User: A tryptophan sits among the helices of this site, on a beta-lactamase from Campylobacterales, with a histidine and a tyrosine nearby. The binder is a nanobody, numbered sequentially along its chain.

Target: MTKIILTLALLTTMNLVANPFNLLEREHQQTSQLVSQKFIYAKRAAEQGNARAQFDLGLMYAKGEEGAVKESQLAFKWFHKAARNGHIQAKFYIGMSFANGIGVRQQTELARYWFKLAAKAGHARAMAYLASIERSTSPSYGFK

Starting binder: EVQLVESGGGLVQAGGSLRLSCVASGITLSDYMLAWYRQPPGNERDWVATIYGDDTIYADSVKGRFTVSRDNAKNTLYLQMNSLEPEDTATYYCWDAVDNIWGQGTLVTVSS

Predicted structure:
């Protein structure tokens, strides 16, 4: 084995020699890359309560990516779990879901509520969106 | 399986009060976003109030007259309706926003 393999292979060769199932895992991982390795990792971490993984899994369901079948209701549920676990971007996506009726019944007041939660947590796009709504909903003075 | 069951509707005179209940099963209320909606006769469902965690929000038409609250031990959502007016006549529904589940509704009739 080359000297380059010795440094990187300290982990890889020890894995191959000390754990012969690592070769089977590598072939499984290559097969899983054709299906989706990113989805499998995200799903495991999301089920363990990782807020970033919960948000990433929500995006995969929202877009039908990484081997996920597009499912807007499931995307919304994962965004909600991520938001409960402190994920700021997930709060904004819940707001957008209510605003547009994506995976949930459209509801303007709940959209505004969730945008306010995201803005309070420092989400810049939510702040801008709320400001634009307030300008739009000042009806008597539309010449501004 | 999530189920929501409303009760407490009935006939009441204008100026009167009613307390509606929504008993939930299959969820823990403190973890969910729950709302009251109402459907006046011949009209679409209108949002009334929402509770999420400790936050409550109300439609302008019911602010100061209606109060939403939760009893976690009974897994029950309440709507206290005071100073009722004939335009409050509707079927009132409990809604679980997370699962998009509705109760069967309870009819409130406010007479003059």
């Amino acid at each position: 084995m080359t000297k380059i393999i010795l440094t990187l292979a300290l982990l890889t060769t020890m894995n191959l020699v000390a754990n012969p199932f690592n070769l089977l895992e590598r072939e499984h991982q290559q097969t899983s890359q054709l299906v989706s390795q990113k989805f499998i990792y995200a799903k495991r971490a999301a089920e363990q309560g990782n807020a970033r993984a919960q948000f990433d899994l929500g995006l995969m369901y929202a877009k039908g990516e990484e081997g996920a079948v597009k499912e807007s209701q499931l995307a919304f549920k994962w965004f909600h779990k991520a938001a409960r676990n402190g994920h700021i971007q997930a709060k904004f996506y819940i707001g957008m879901s209510f605003a547009n009726g994506i995976g949930v019944r459209q509801q303007t007041e709940l959209a505004r509520y969730w945008f306010k939660l995201a803005a309070k947590a420092g989400h810049a796009r939510a702040m801008a969106y709320l400001a634009s709504i307030e300008r739009s909903t000042s009806p008597s003075y539309g010449f501004k | 399986e999530v189920q929501l069951v409303e009760s407490g509707g009935g006939l009441v005179q204008a100026g009167g009060s009613l307390r509606l209940s929504c008993v939930a099963s299959g969820i823990t209320l403190s973890d969910y976003m729950l709302a009251w909606y109402r459907q006046p006769p011949g009209n679409e469902r209108d949002w009334v109030a929402t509770i999420y965690g400790d936050d409550t929000i109300y439609a302008d038409s019911v602010k100061g007259r209606f109060t939403v609250s939760r009893d976690n031990a009974k897994n029950t959502l309440y709507l206290q309706m005071n100073s009722l007016e004939p335009e409050d006549t509707a079927t009132y529904y409990c809604w679980d926003a997370v699962d998009n589940i509705w109760g069967q509704g309870t009819l409130v009739t406010v007479s003059s």

How do the two meet?

Expert: The structures and effects described here are a model's predictions, unverified by measurement. The tryptophan is the target's Trp114, which joins His80, Phe98, Leu110 and Tyr113 in a largely aromatic patch met by the binder's CDR loops. The target's Lys77, Arg84 and Arg105 add positive charges. Each design mutates the incumbent, the best binder so far.

User: In the binder, Ile57 rests on the target's Tyr113, Val98 lies against His80, and Asp99 forms a salt bridge with Lys77. What happens to binding with Ile57Leu, Val98Leu and Asp99Ser?

Expert: It probably deteriorates sharply, and the model cannot place the binder reliably. Serine gives up the charge pairing, and leucine may crowd His80, but the causes cannot be separated.

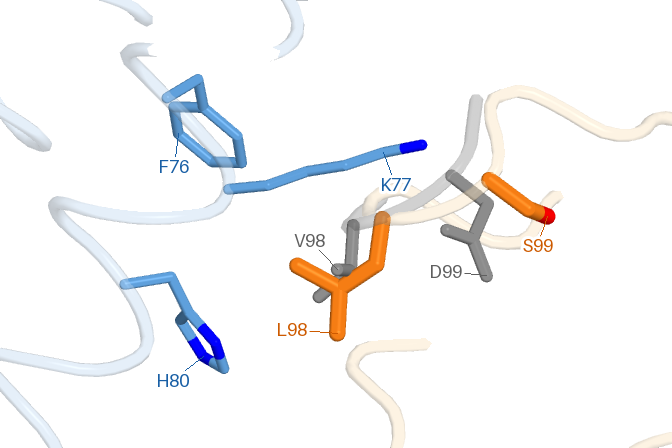
Val98Leu and Asp99Ser near the target's Phe76, Lys77 and His80, with old side chains gray, new ones orange and target residues blue. Throughout, dashed lines are the polar contacts of just the one model drawn; the text follows the consensus of the predictions, so the two can differ.

User: The binder's Tyr52, in CDR2, hydrogen-bonds to His80 and leans on Tyr113 and Trp114. Do Tyr52Glu, Ile57Phe and Val98Glu improve binding, or are they a liability?

Expert: They are a major predicted liability, leaving no dependable pose. Putting charges where hydrocarbon meets the target's rings is plausibly costly.

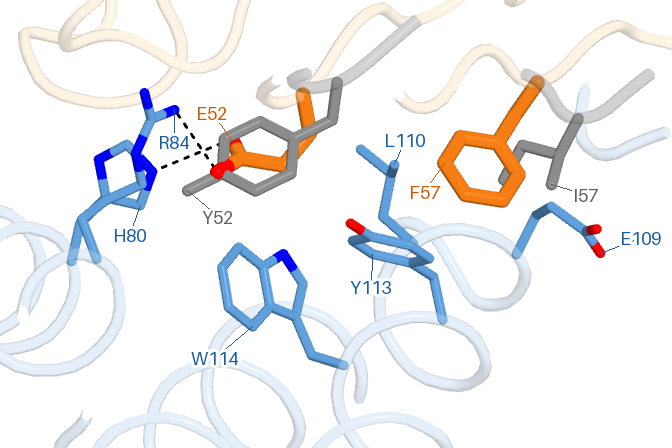
Tyr52Glu and Ile57Phe beside the target's His80, Tyr113 and Trp114.

User: In CDR1, Asp31 forms a salt bridge with the target's Arg84, and Met33 touches Phe98, Leu110 and Trp114. Should I prioritize Asp31Ala with Met33Phe?

Expert: No, predicted binding falls steeply, and the placement is uncertain. Alanine cannot pair with arginine, and a rigid ring may not fit where flexible methionine does.

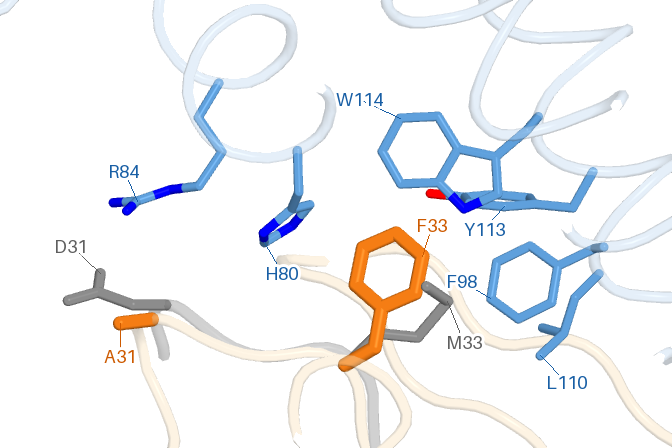
Met33Phe and Asp31Ala with the target's Arg84, Phe98, Leu110 and Trp114.

User: The binder's Leu29 has no lasting contact with the target. What happens with Leu29Val, Asp31Glu and Met33Glu?

Expert: Binding probably deteriorates, and the binder shifts. Glu33 hydrogen-bonds to the target's His80 and Trp114 but lacks methionine's contacts with Phe98 and Leu110. Glu31 only grazes Arg84, and Tyr52 loses its hydrogen bond, though the binder's Glu44 gains a salt bridge with Arg105. Burying a charge at 33 may cost more than the new bonds repay.

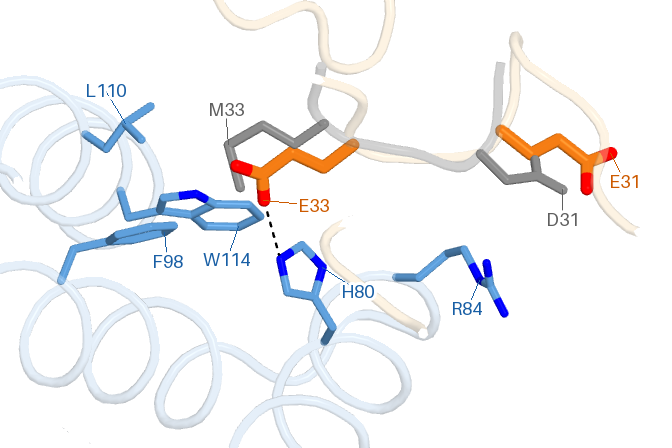
Met33Glu and Asp31Glu with the target's His80, Arg84 and Trp114.

User: Ala97, in CDR3, touches the target's Phe98. Does Ala97Ile, together with Tyr52Gly and Ile57Trp, help or hurt?

Expert: The combination is predicted to hurt badly, with no trustworthy pose. Glycine removes the ring that meets Tyr113 and Trp114, and extra bulk elsewhere seems unable to replace it.

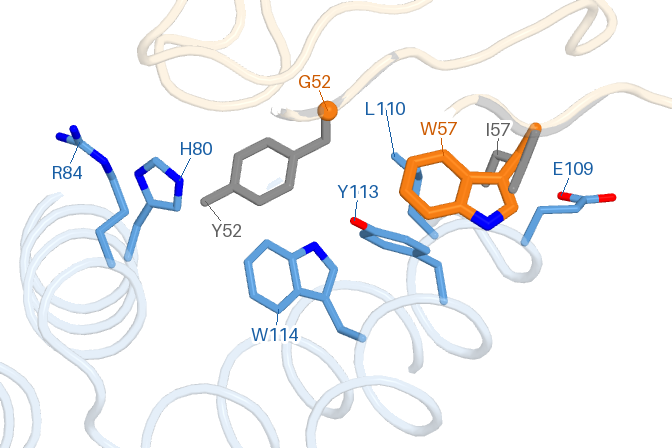
Ile57Trp and Tyr52Gly near the target's His80, Tyr113 and Trp114.

User: The binder's Tyr32 makes no steady contact, unlike its neighbors on Arg84 and the aromatic patch. Should I prioritize Asp31Glu, Tyr32Ser and Met33Gln?

Expert: Yes, predicted binding rises, and this design becomes the incumbent. Gln33 hydrogen-bonds to the target's His80 and Trp114 while keeping contact with Phe98. Glu31 retains the salt bridge, and Ser32 stays clear of the target. Tyr52 loses its hydrogen bond but still lies against His80. A neutral amide may satisfy the ring nitrogens without burying a charge as glutamate would, although no mutation here is isolated.

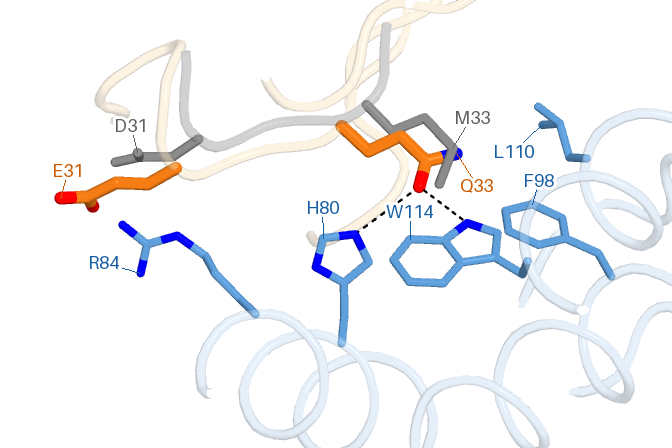
Met33Gln and Asp31Glu with the target's His80, Arg84, Phe98 and Trp114.

User: With Gln33, Tyr52 and Val98 all meeting the target's His80, what happens with Gln33Met, Tyr52Phe and Val98Ala?

Expert: Binding probably deteriorates greatly, and no clear pose emerges. Gln33's hydrogen bonds, Tyr52's hydroxyl and part of Val98's surface go together. Methionine is tolerated in the starting binder, so that reversal alone seems an unlikely explanation.

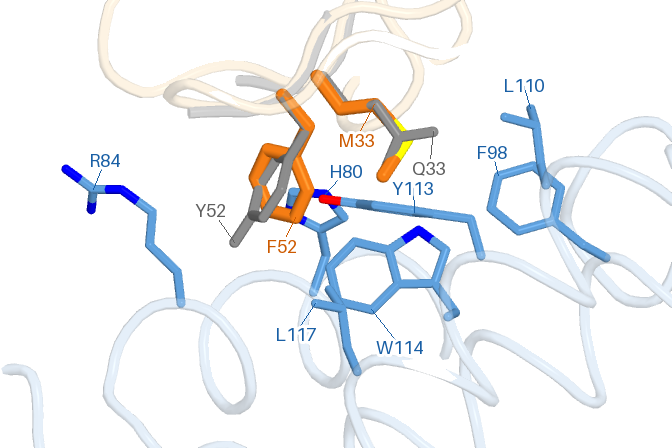
Tyr52Phe and Gln33Met near the target's His80, Phe98 and Trp114.

User: The incumbent's Glu31 pairs with Arg84, while Tyr52 and Ile57 flank Tyr113. Are Glu31Asp, Tyr52Asp and Ile57Arg an improvement or a liability?

Expert: A severe liability, by prediction, with the binding position unresolved. Aspartate at 31 forms a salt bridge in the starting binder, so suspicion falls on the charges replacing hydrophobic contacts in CDR2.

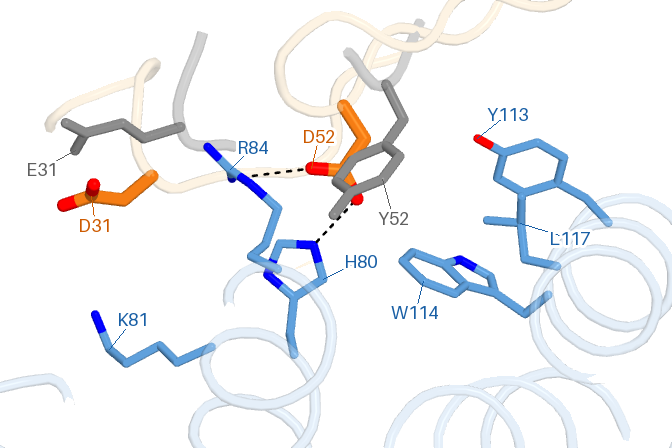
Tyr52Asp and Glu31Asp near the target's Arg84, Tyr113 and Trp114.

User: Should I prioritize Tyr52Phe, Val98Ser and Asp99Tyr, which alter the contacts with the aromatic patch and Lys77?

Expert: No, expected binding drops heavily, and the model settles on no pose. Phenylalanine keeps the ring, so the missing hydroxyl may matter, but the lost valine contact and salt bridge could equally be responsible.

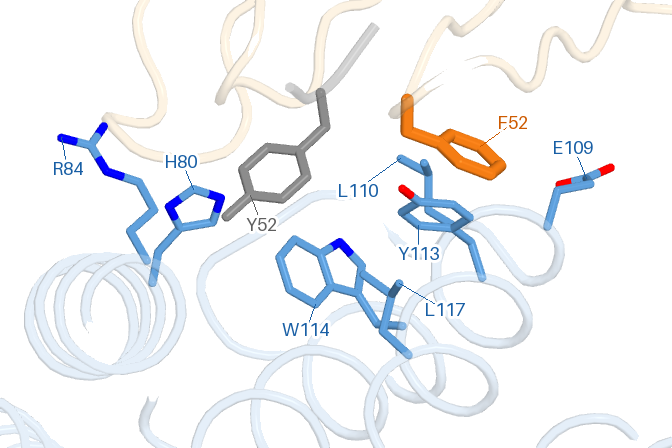
Tyr52Phe among the target's His80, Tyr113 and Trp114.

User: The binder's Ser30 just brushes Arg84. What happens when Ser30Tyr joins Tyr52Arg and Ile57Val, both at Tyr113?

Expert: Binding probably deteriorates markedly, with no reliable placement. Arginine can stack on aromatic rings, but may match this patch less well than tyrosine, and valine offers Tyr113 less surface.

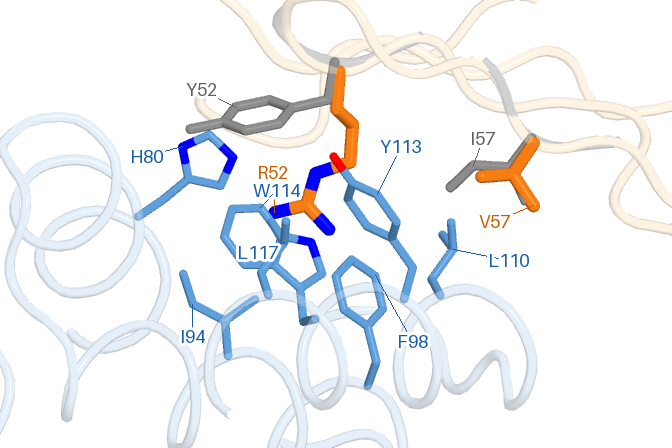
Tyr52Arg and Ile57Val near the target's His80, Tyr113 and Trp114.

User: Thr50, in CDR2, sits against the target's Leu110. Do Ser30Thr, Thr50Ile and Ile57Leu improve binding, or are they a liability?

Expert: Neither; they are predicted to be about neutral, so the incumbent stays. Thr30 gains a backbone hydrogen bond to Arg84, and Ile50 touches Glu109 as well as Leu110. However, Leu57 meets Glu109 instead of Tyr113, and Gln33 trades its packing on Trp114 for Leu110. Gains and losses appear to cancel.

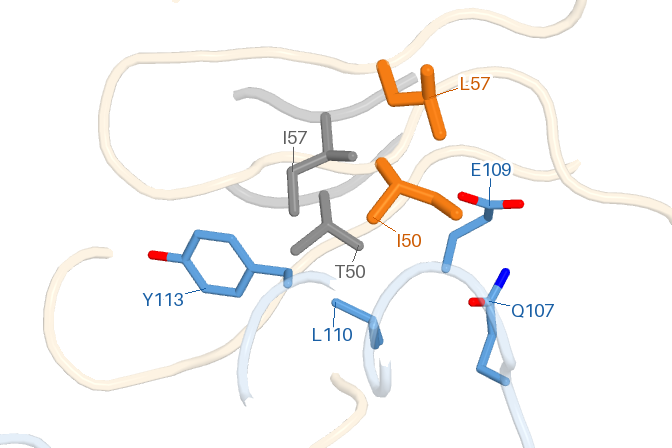
Thr50Ile and Ile57Leu with the target's Glu109, Leu110 and Tyr113.

User: Should I prioritize Gln33Ile and Val98Trp, replacing two of the binder's contacts with His80?

Expert: No, modelled binding falls a long way, and the pose is in doubt. Isoleucine's side chain cannot hydrogen-bond to His80 or Trp114, and tryptophan may be too large for valine's space.

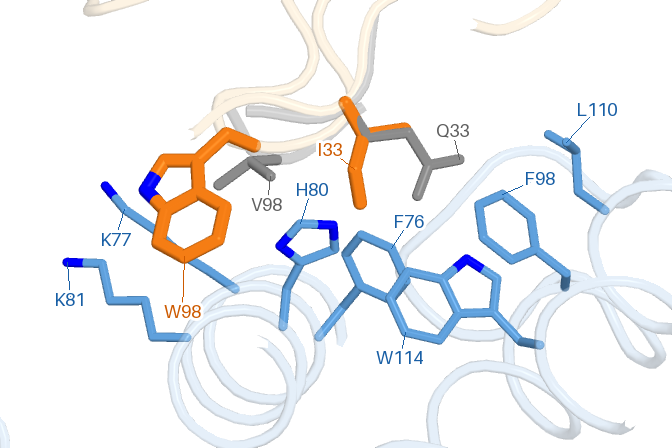
Val98Trp and Gln33Ile near the target's Lys77, His80 and Trp114.

User: The binder's Asp55 lies against Tyr113 and hydrogen-bonds to it, while Asp99 pairs with Lys77. What happens with Asp55Asn and Asp99Trp?

Expert: Binding probably deteriorates sharply, without a credible pose. Both negative charges disappear. Tryptophan cannot form the salt bridge, and asparagine may accept a hydrogen bond less well than aspartate.

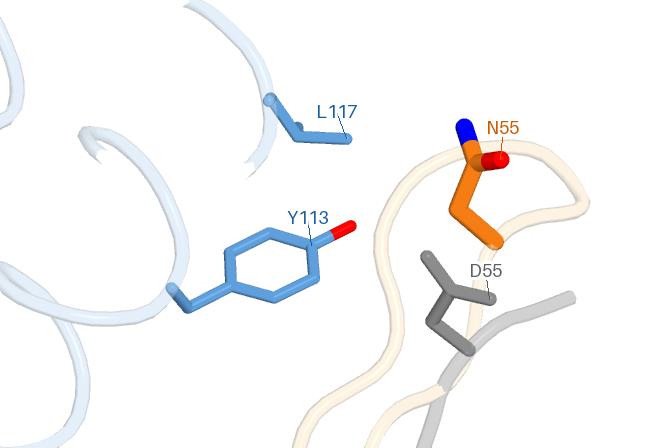
Asp55Asn beside the target's Tyr113 and Leu117.

User: The binder's Gly53 has no regular contact with the target, and Ile57 rests on Tyr113. Do Gly53Gln and Ile57Leu help or hurt?

Expert: They are predicted to improve binding, making this the new incumbent. Leu57 stays on Tyr113, Gln53 has no steady contact, and Val98 now also touches the target's Lys77. These contacts do little to explain the gain. Replacing glycine might steady CDR2, and since leucine also appears in a much worse design and a neutral one, it cannot be credited alone.

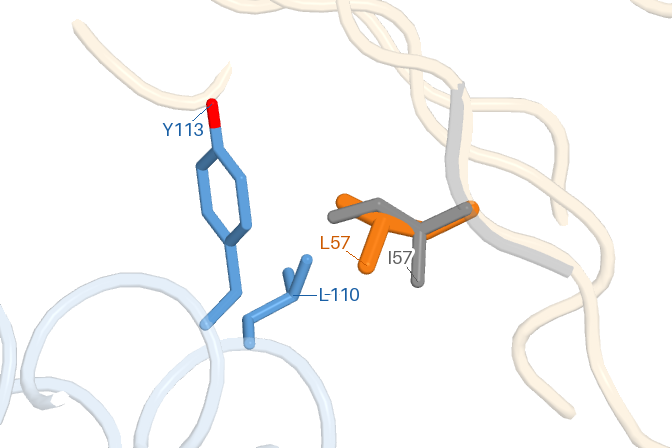
Ile57Leu beside the target's Leu110 and Tyr113.

User: Asn100, in CDR3, only skims the target's Gln73, and Asp55 still bonds to Tyr113. Should I prioritize Asp55Val with Asn100Thr?

Expert: No, predicted binding falls steeply, and the binder has no assured position. Valine cannot accept Tyr113's hydrogen bond. With the asparagine result, this suggests that the carboxylate matters, though both designs carry another mutation.

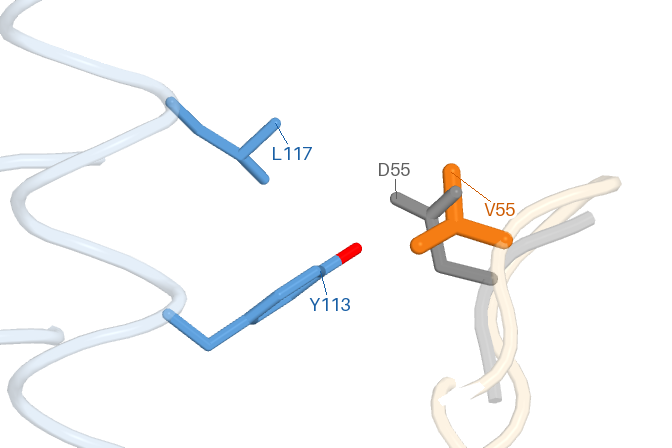
Asp55Val beside the target's Tyr113 and Leu117.

User: Gln33 bonds to His80 and Trp114, while Ala97 now lightly touches the target's Phe76, Phe98 and Val104. What happens with Gln33Arg and Ala97Ile?

Expert: Binding probably deteriorates greatly, and no convincing pose remains. Arginine brings length and charge into a seemingly snug spot, and isoleucine may overfill the space beside Phe98.

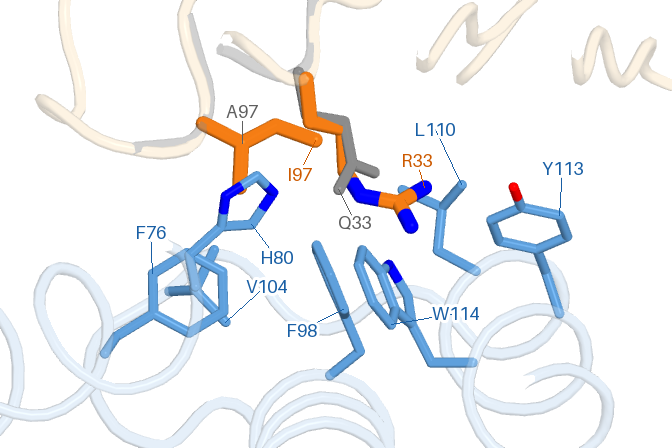
Gln33Arg and Ala97Ile near the target's His80, Phe98, Val104 and Trp114.

User: Which design is best overall, and what does this target want?

Expert: The best carries Asp31Glu, Tyr32Ser, Met33Gln, Gly53Gln and Ile57Leu. Its predicted binding is far better than the starting binder's, and its interface is modelled with confidence.

Final binder: EVQLVESGGGLVQAGGSLRLSCVASGITLSESQLAWYRQPPGNERDWVATIYQDDTLYADSVKGRFTVSRDNAKNTLYLQMNSLEPEDTATYYCWDAVDNIWGQGTLVTVSS

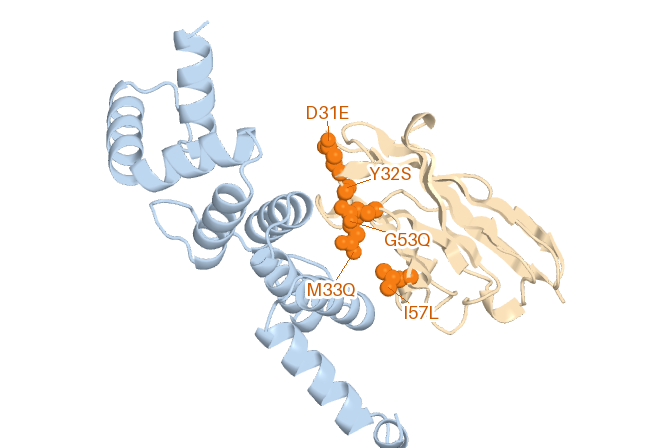
The whole final complex, with the target pale blue, the binder pale orange and the side chains that differ from the start as orange spheres.

At the center, the predictions favor a neutral glutamine at binder position 33, hydrogen-bonding to the target's His80 and Trp114 and touching Phe98. They favor tyrosine at 52 against His80, Tyr113 and Trp114, with aspartate at 55 and an aliphatic residue such as leucine at 57 holding Tyr113.

Around that center, they favor a small residue at 97, valine at 98 and aspartate at 99 for the target's Lys77. An acidic residue at 31 suits Arg84, although the final model shows contact there without a salt bridge. The binder's Trp47 and Thr50 cover the target's Gln107, Glu109 and Leu110, while its Tyr37, Trp95 and Trp102 surround Arg105.

The predictions disfavor charged or bulky residues at 33, replacing Tyr52 or Val98, enlarging Ala97, and removing the acids at 55 and 99. Because the mutations come in groups, each preference remains an inference.